# Shaping a minibinder against a GntR family regulator

Target sequence: MEEEPPSPIEGPGYRWENLADLLAGQIEAGQIPPDAKLPSLRELSETYDVSLNTAKAAVKDLRERGLVVTWHGGGSYAIGPRTKERRDRRLQRPSEDPGDAAPGA

Starting binder sequence: SSSDREKFRRLLREVMRGGLSYFSSLASNPEKGESFFNKMRSLLTKEDLKLSKKDKKRFKRILRSALAEVKFSPEQTQRIRELVILIRRQ

The target is a GntR family transcriptional regulator from Jiangella, possibly just one domain of it, and the binder is a helical protein of 90 residues. Every complex here is a computer model, and every binding outcome is a prediction from such models, not a measurement.

The site takes in the target's proline-rich, acidic N-terminal stretch, a region running from Leu22 to Pro39, and a patch formed by Glu43, Glu46, Thr47, Tyr48 and Asp49. The binder meets it mainly with helix 4, helix 5 and the loop between them. Each mutant is made from, and compared with, the best design so far, which we call the reference.

## Helix 4 and the adjoining loop

When you put arginine in place of Lys60 and isoleucine in place of Arg64, predicted affinity for the target rises. Neither side chain at position 60 holds a lasting contact. Arg64 lies against target Pro8 and Tyr48 and hydrogen-bonds to the Thr47 backbone, whereas Ile64 rests on Ser7 and Tyr48. Binder Arg88 also gains contacts with target Glu46 and Asp49, while binder Arg61 leaves target Pro5. A compact hydrophobic group plausibly suits the tyrosine ring, but neither swap is tested alone. This mutant becomes the reference.

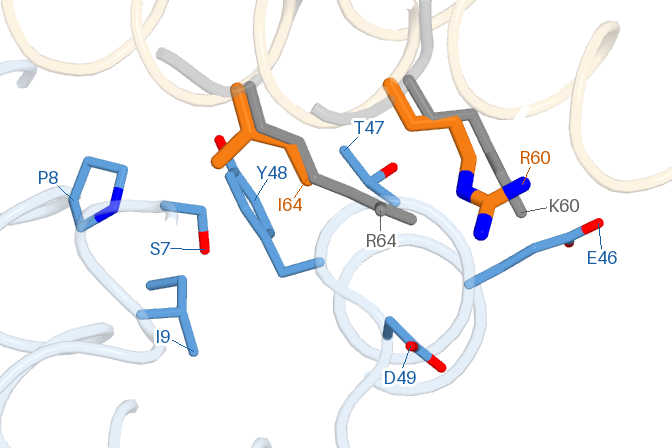
Isoleucine in place of Arg64 and arginine in place of Lys60 near target Ser7, Pro8 and Tyr48, with old side chains gray, new ones orange and target residues blue. Here and below, any dashes link polar atoms that lie close in one sampled model; some don't hold up in repeat predictions, and the text doesn't count them.

With methionine in place of Leu67, the predicted affinity is lower. Both side chains reach target Tyr48, but the mutant lacks the backbone hydrogen bond to target Gln26. Branched leucine may seat this end of helix 4 better than flexible methionine does. Leu67 stays.

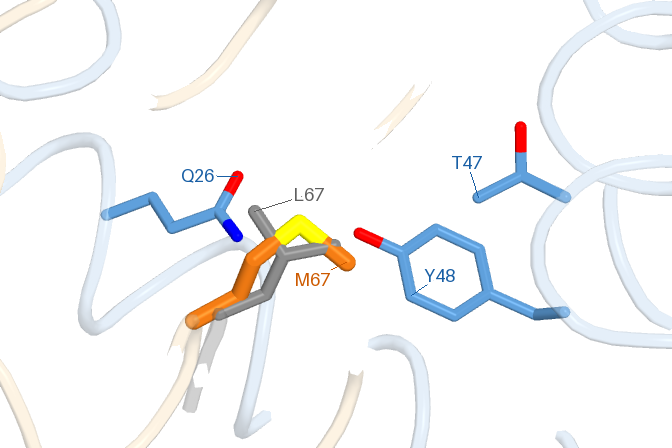
Methionine in place of Leu67, beside target Gln26, Thr47 and Tyr48.

The mutant with isoleucine in place of Arg58, valine in place of Arg61 and alanine in place of Val70 is one to drop: it is predicted to bind far worse. In the reference, the arginines form salt bridges with target Glu4 and Glu10 respectively, and Val70 in the loop makes a backbone hydrogen bond to target Gln31. The mutant cannot be placed reliably on the target. Removing positive charge beside an acidic stretch is a possible cause, though the loop swap may contribute.

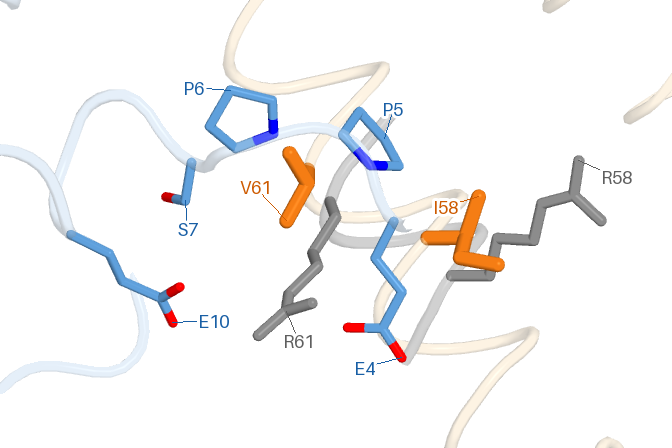
Valine in place of Arg61 and isoleucine in place of Arg58, near target Glu4, Pro5 and Glu10.

When you put glutamine in place of Ala68, modelled affinity falls sharply. The alanine methyl group on helix 4 nestles against target Pro8 and Leu22. Glutamine gives no trustworthy complex to inspect, but a long polar side chain probably fits poorly in this close, nonpolar spot.

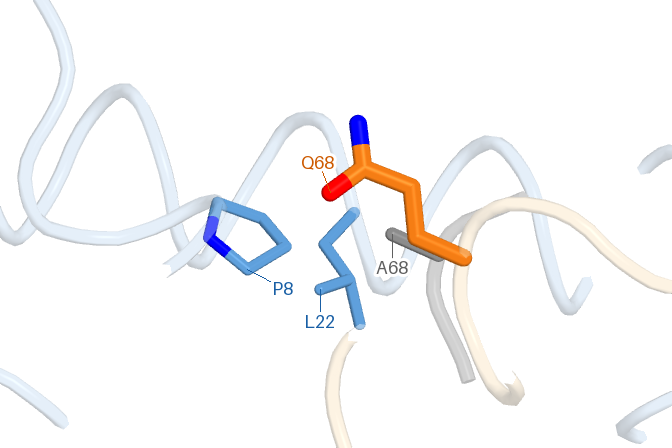
Glutamine in place of Ala68, with target Pro8 and Leu22.

## Helices 4 and 5 around target Thr47

With histidine in place of Phe72 and tyrosine in place of both Arg81 and Arg89, the computed affinity is lower. Loop position 72 only grazes target Gln31 either way. On helix 5, Tyr81 keeps the arginine's packing against target Pro39 and Thr47 and adds hydrogen bonds to Gln26 and Tyr48, while Tyr89 trades a salt bridge with target Glu46 for a hydrogen bond and packing. Among other shifts, binder Leu67 loses target Tyr48. New contacts need not add up to a better design, and the reference stands.

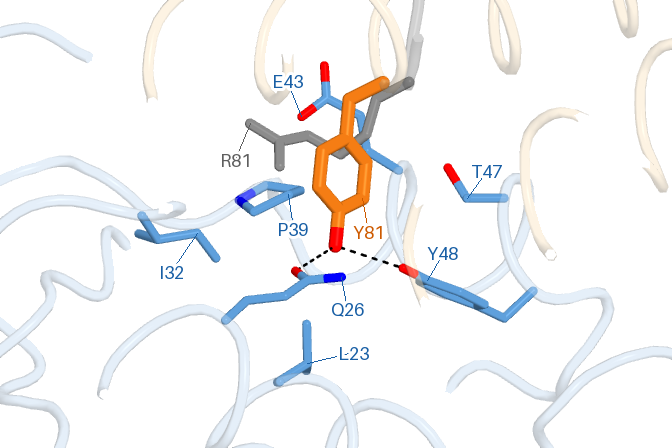
Tyrosine in place of Arg81, among target Gln26, Pro39, Thr47 and Tyr48.

The mutant with lysine in place of Arg61, arginine in place of Ile64 and isoleucine in place of Val84 is discarded, with much weaker predicted binding. The salt bridge from position 61 moves from target Glu10 to Glu4. Arg64 regains its bond to the target Thr47 backbone, and position 84 still leans on that threonine. However, binder Ala68 loses target Leu22, and binder Arg88 loses part of its hold on target Glu46 and Asp49. This fits a preference for isoleucine at 64 without proving it.

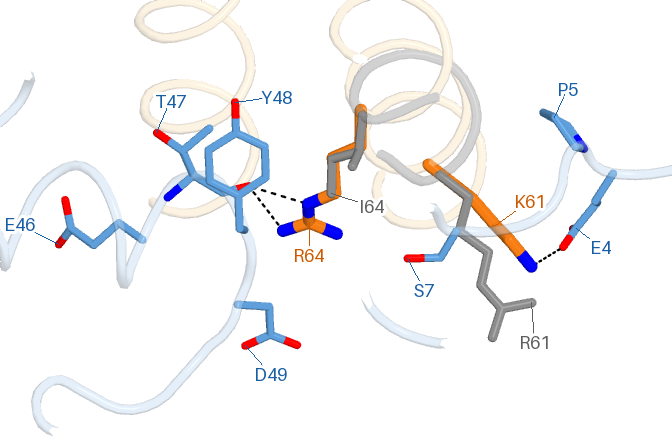
Arginine in place of Ile64 and lysine in place of Arg61, near target Glu4, Thr47 and Tyr48.

When you put arginine in place of Ile85, predicted affinity falls steeply. Ile85, on helix 5, lies against target Glu46, so a positive charge might seem attractive, yet the mutant finds no dependable binding arrangement. Glutamate has methylene groups as well as a carboxylate, and this position may need to cover that nonpolar part.

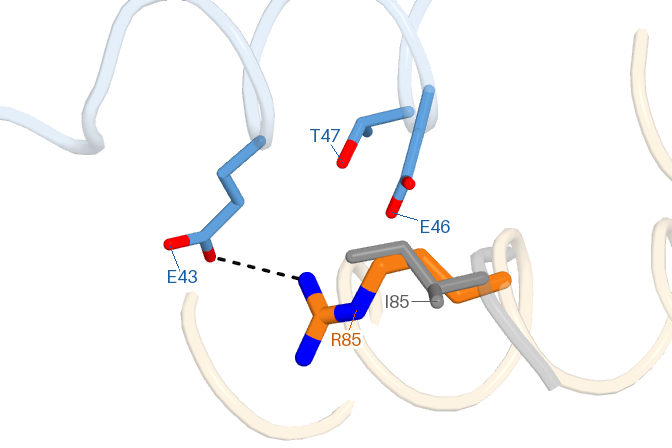
Arginine in place of Ile85, facing target Glu43, Glu46 and Thr47.

## The N-terminal ends of binder and target

With asparagine in place of Ser2, the expected affinity is about the same. Neither of these small polar residues at the start of helix 1 engages the target steadily, although binder Ile64 shifts from target Ser7 to Pro8. The swap is not carried forward.

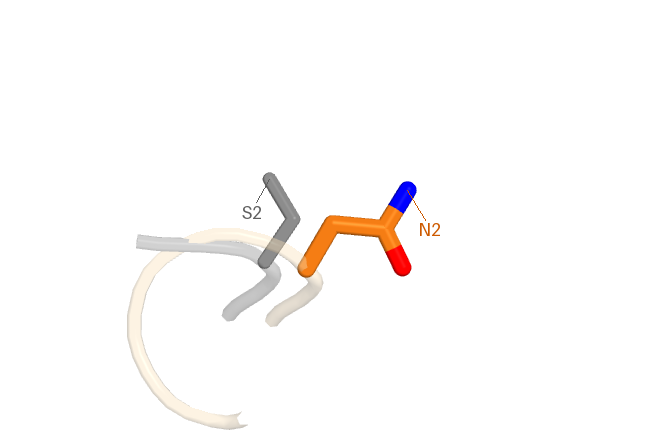
Asparagine in place of Ser2, with no target residue near enough to draw.

The mutant with valine in place of Ala68 is dropped, as it is predicted to bind far worse. Alanine's fit against target Pro8 and Leu22 gives way to a complex too uncertain to interpret. Since nonpolar valine and polar glutamine both fare badly, size is the likelier constraint.

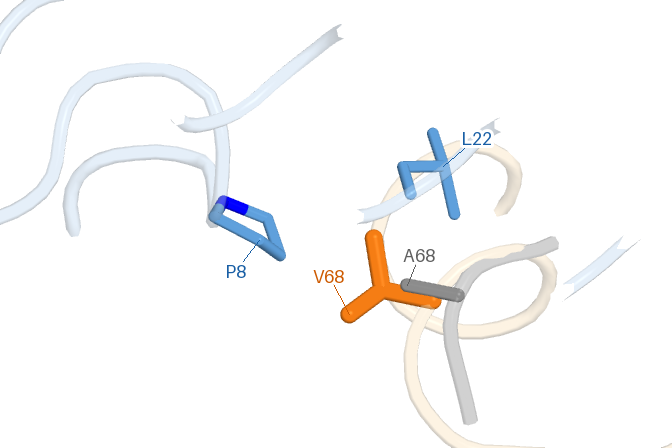
Valine in place of Ala68, beside target Pro8 and Leu22.

When you put alanine in place of Ser65, modelled affinity rises. On helix 4, the serine only brushes target Ser7 and Pro8, whereas alanine settles against Pro5. Binder Ile62 also reaches that proline and binder Arg61 gains a salt bridge with target Glu4, though binder Ile64 leaves target Ser7. Alanine favors helices and offers a nonpolar surface to the proline ring, and either property could help. This mutant is the new reference.

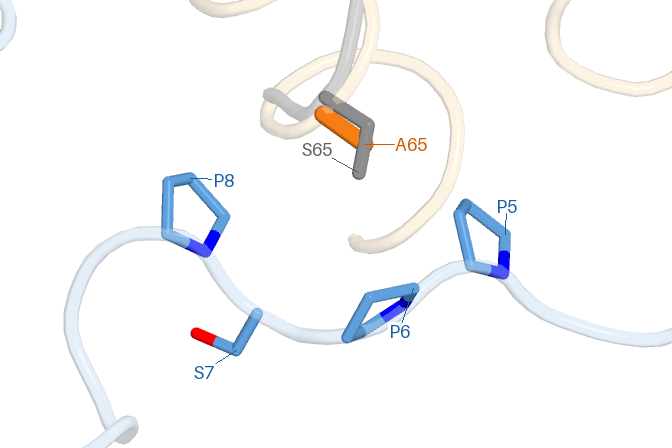
Alanine in place of Ser65, alongside target Pro5, Pro6, Ser7 and Pro8.

With glutamate in place of Leu20, tyrosine in place of Arg58 and isoleucine in place of Arg61, the predicted affinity is much lower. In the reference, Leu20 on helix 2 touches target Pro5, Arg58 bonds to the target Glu3 backbone, and Arg61 pairs with target Glu4. The mutant has no reliable placement. As with the earlier loss of both arginines, a less positive surface may suit this acidic stretch poorly, but no single swap can be blamed.

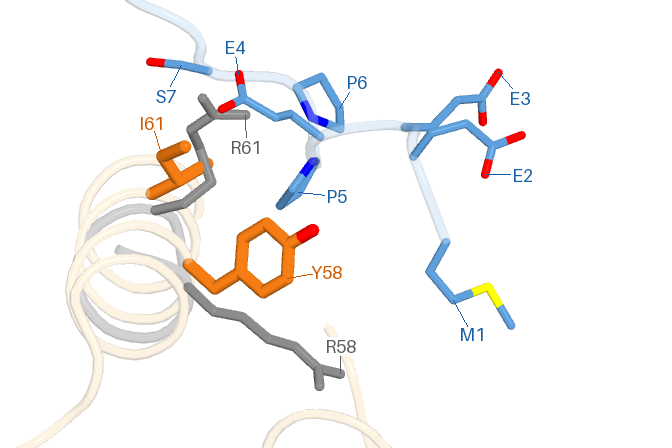
Isoleucine in place of Arg61 and tyrosine in place of Arg58, near target Glu3, Glu4 and Pro5.

## Charged positions outside the contact surface

The mutant with aspartate in place of Lys39 is set aside, with far weaker computed binding. Neither residue on helix 3 keeps in contact with the target. Elsewhere, binder Thr77 gains a hydrogen bond to target Gln31, and binder Arg61 stops packing against target Glu4. These small changes do not explain so large a loss.

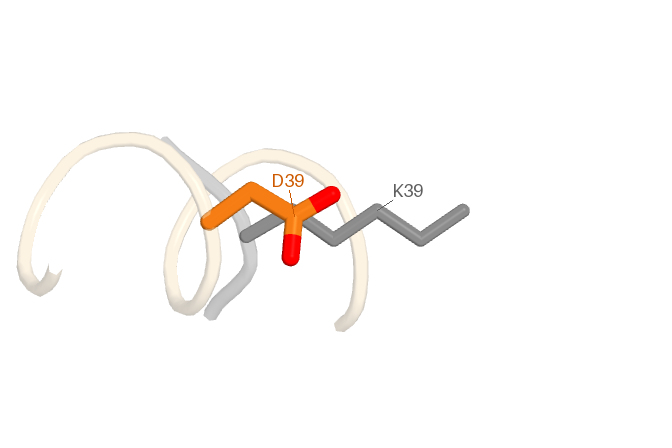
Aspartate in place of Lys39, with no target residue within drawing range.

When you put asparagine in place of Asp55, predicted affinity holds about level. This helix 4 position has no persistent target partner before or after, so its charge seems to matter little. The reference keeps Asp55.

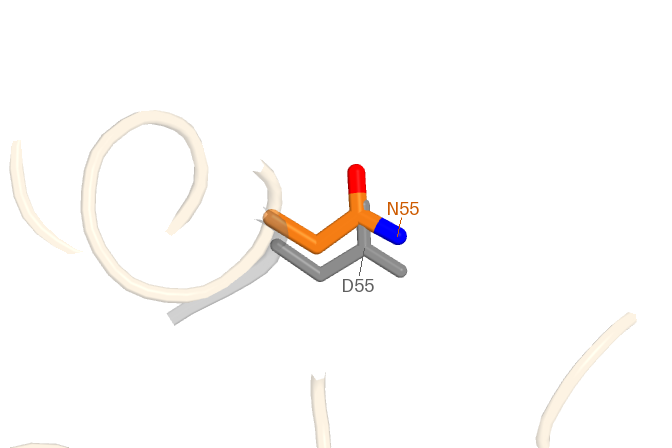
Asparagine in place of Asp55, with no target residue close enough to show.

## Helix 5 and the loop leading into it

With lysine in place of Arg88, the modelled affinity is essentially the same. Lysine preserves the salt bridge with target Asp49 and the packing against Glu46, while giving up the bond to the Glu46 backbone and the packing against Asp49. A long, positive side chain appears sufficient. With nothing gained, Arg88 stays.

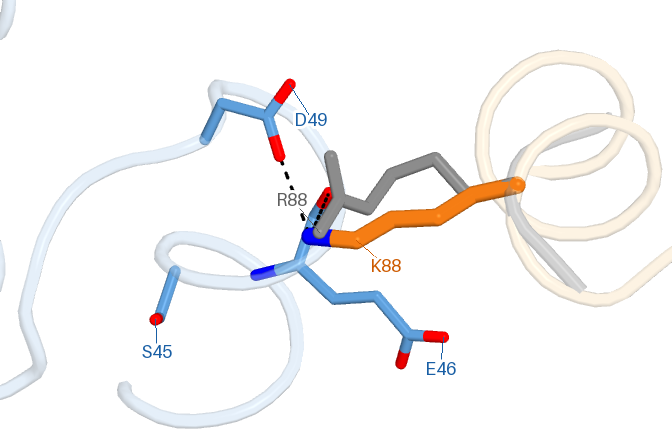
Lysine in place of Arg88, next to target Ser45, Glu46 and Asp49.

The mutant with leucine in place of Phe72 and isoleucine in place of Arg81 is one to drop, with far poorer predicted binding. In the reference, Phe72 makes a backbone hydrogen bond to target Gln31, and Arg81 stretches across target Pro39 and Thr47. Isoleucine may be too short to do likewise, but there is no dependable model to check, and the loop changes too.

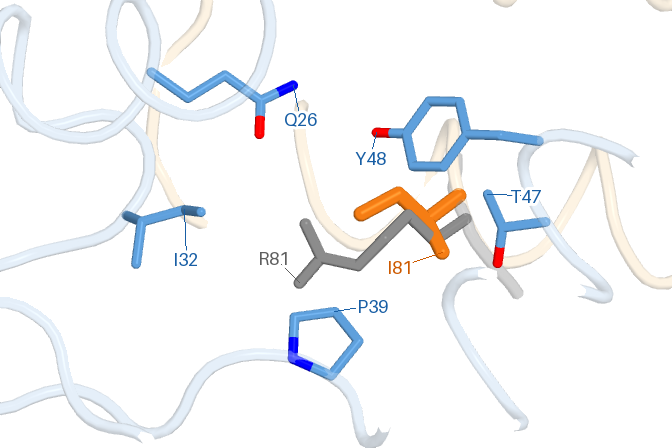
Isoleucine in place of Arg81, near target Gln26, Pro39 and Thr47.

When you put leucine in place of Phe72 and lysine in place of Arg88, expected affinity falls. Leu72 retains the backbone bond to target Gln31, and Lys88 retains the salt bridge with target Asp49, so the contacts offer little explanation. Because Lys88 alone is neutral, suspicion falls on losing the phenylalanine, whose ring may support the loop. The reference is unchanged.

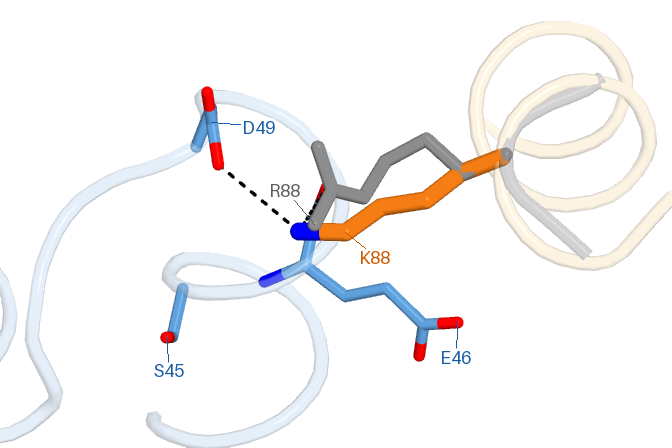
Lysine in place of Arg88, shown with target Ser45, Glu46 and Asp49.

With phenylalanine in place of Met16, aspartate in place of Lys39 and alanine in place of Val84, the predicted affinity is higher. Position 16 on helix 1 only skims target Glu2 either way, position 39 still has no steady partner, and Ala84 touches target Thr47 more lightly than valine does. Binder Arg60 now hydrogen-bonds to the backbone of target Glu46 and Thr47, while binder Arg88 loosens its hold. A smaller residue at 84 might let the helices settle differently, but the credit cannot be assigned. All three swaps enter the reference, including Asp39, which is so costly alone: a swap's effect can depend on its company.

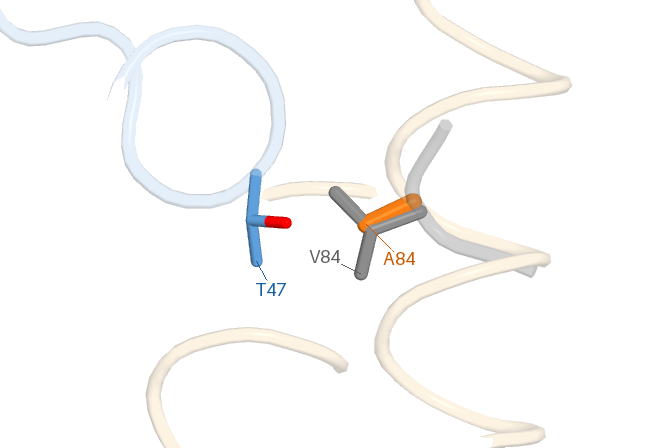
Alanine in place of Val84, beside target Thr47.

The mutant with lysine in place of Ile85 is discarded, since it is predicted to bind much worse. Ile85 rests against target Glu43 and Glu46. Lysine keeps those contacts, reaches Thr47 and even forms a salt bridge with Glu43, while binder Leu20 loses target Pro5. Both lysine and arginine do badly here, which suggests that an ion pair does not repay the cost of replacing a branched hydrophobic group with a flexible, charged one.

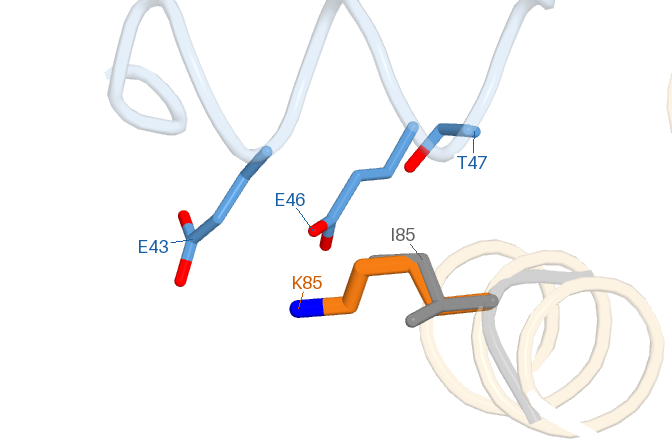
Lysine in place of Ile85, among target Glu43, Glu46 and Thr47.

## The interface as a whole

The best design carries Phe16, Asp39, Arg60, Ile64, Ala65 and Ala84. It is predicted to bind far better than the starting binder, and its interface is modelled with confidence.

Final binder sequence: SSSDREKFRRLLREVFRGGLSYFSSLASNPEKGESFFNDMRSLLTKEDLKLSKKDKKRFRRILIAALAEVKFSPEQTQRIRELAILIRRQ

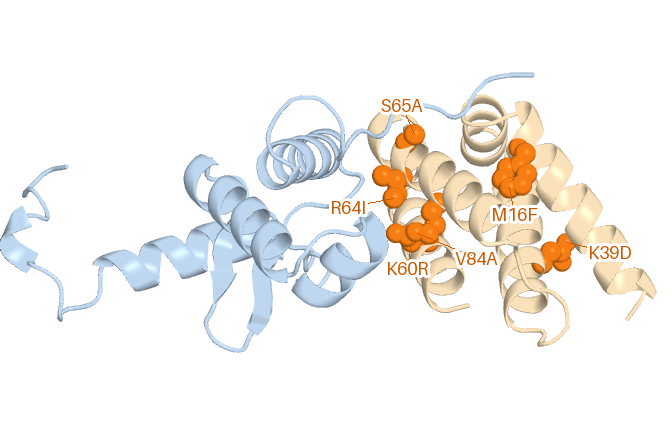
The whole final complex, with the target pale blue, the binder pale orange and side chains that differ from the start as orange spheres.

Along binder helix 4, the predictions favor a closely fitted nonpolar face: alanine at 68 against target Pro8 and Leu22, alanine at 65 joining binder Leu20 and Ile62 around target Pro5, and leucine at 67 and probably isoleucine at 64 against target Tyr48. Arginines at 58 and 61 appear to suit the target's acidic N terminus, though that evidence comes from combined swaps, and arginine at 60 bonds to the target backbone. The binder loop holds target Gln31 through backbone hydrogen bonds at 70 and 72, with phenylalanine apparently preferred at 72.

On helix 5, the predictions favor keeping arginine at 81 across target Pro39 and Thr47, isoleucine at 85, arginine or lysine at 88 for target Asp49, and arginine at 89 for target Glu46, while alanine is accommodated at 84. They argue against enlarging Ala68, stripping positive charge from helix 4, or putting a positive residue at 85 merely because target glutamates lie nearby.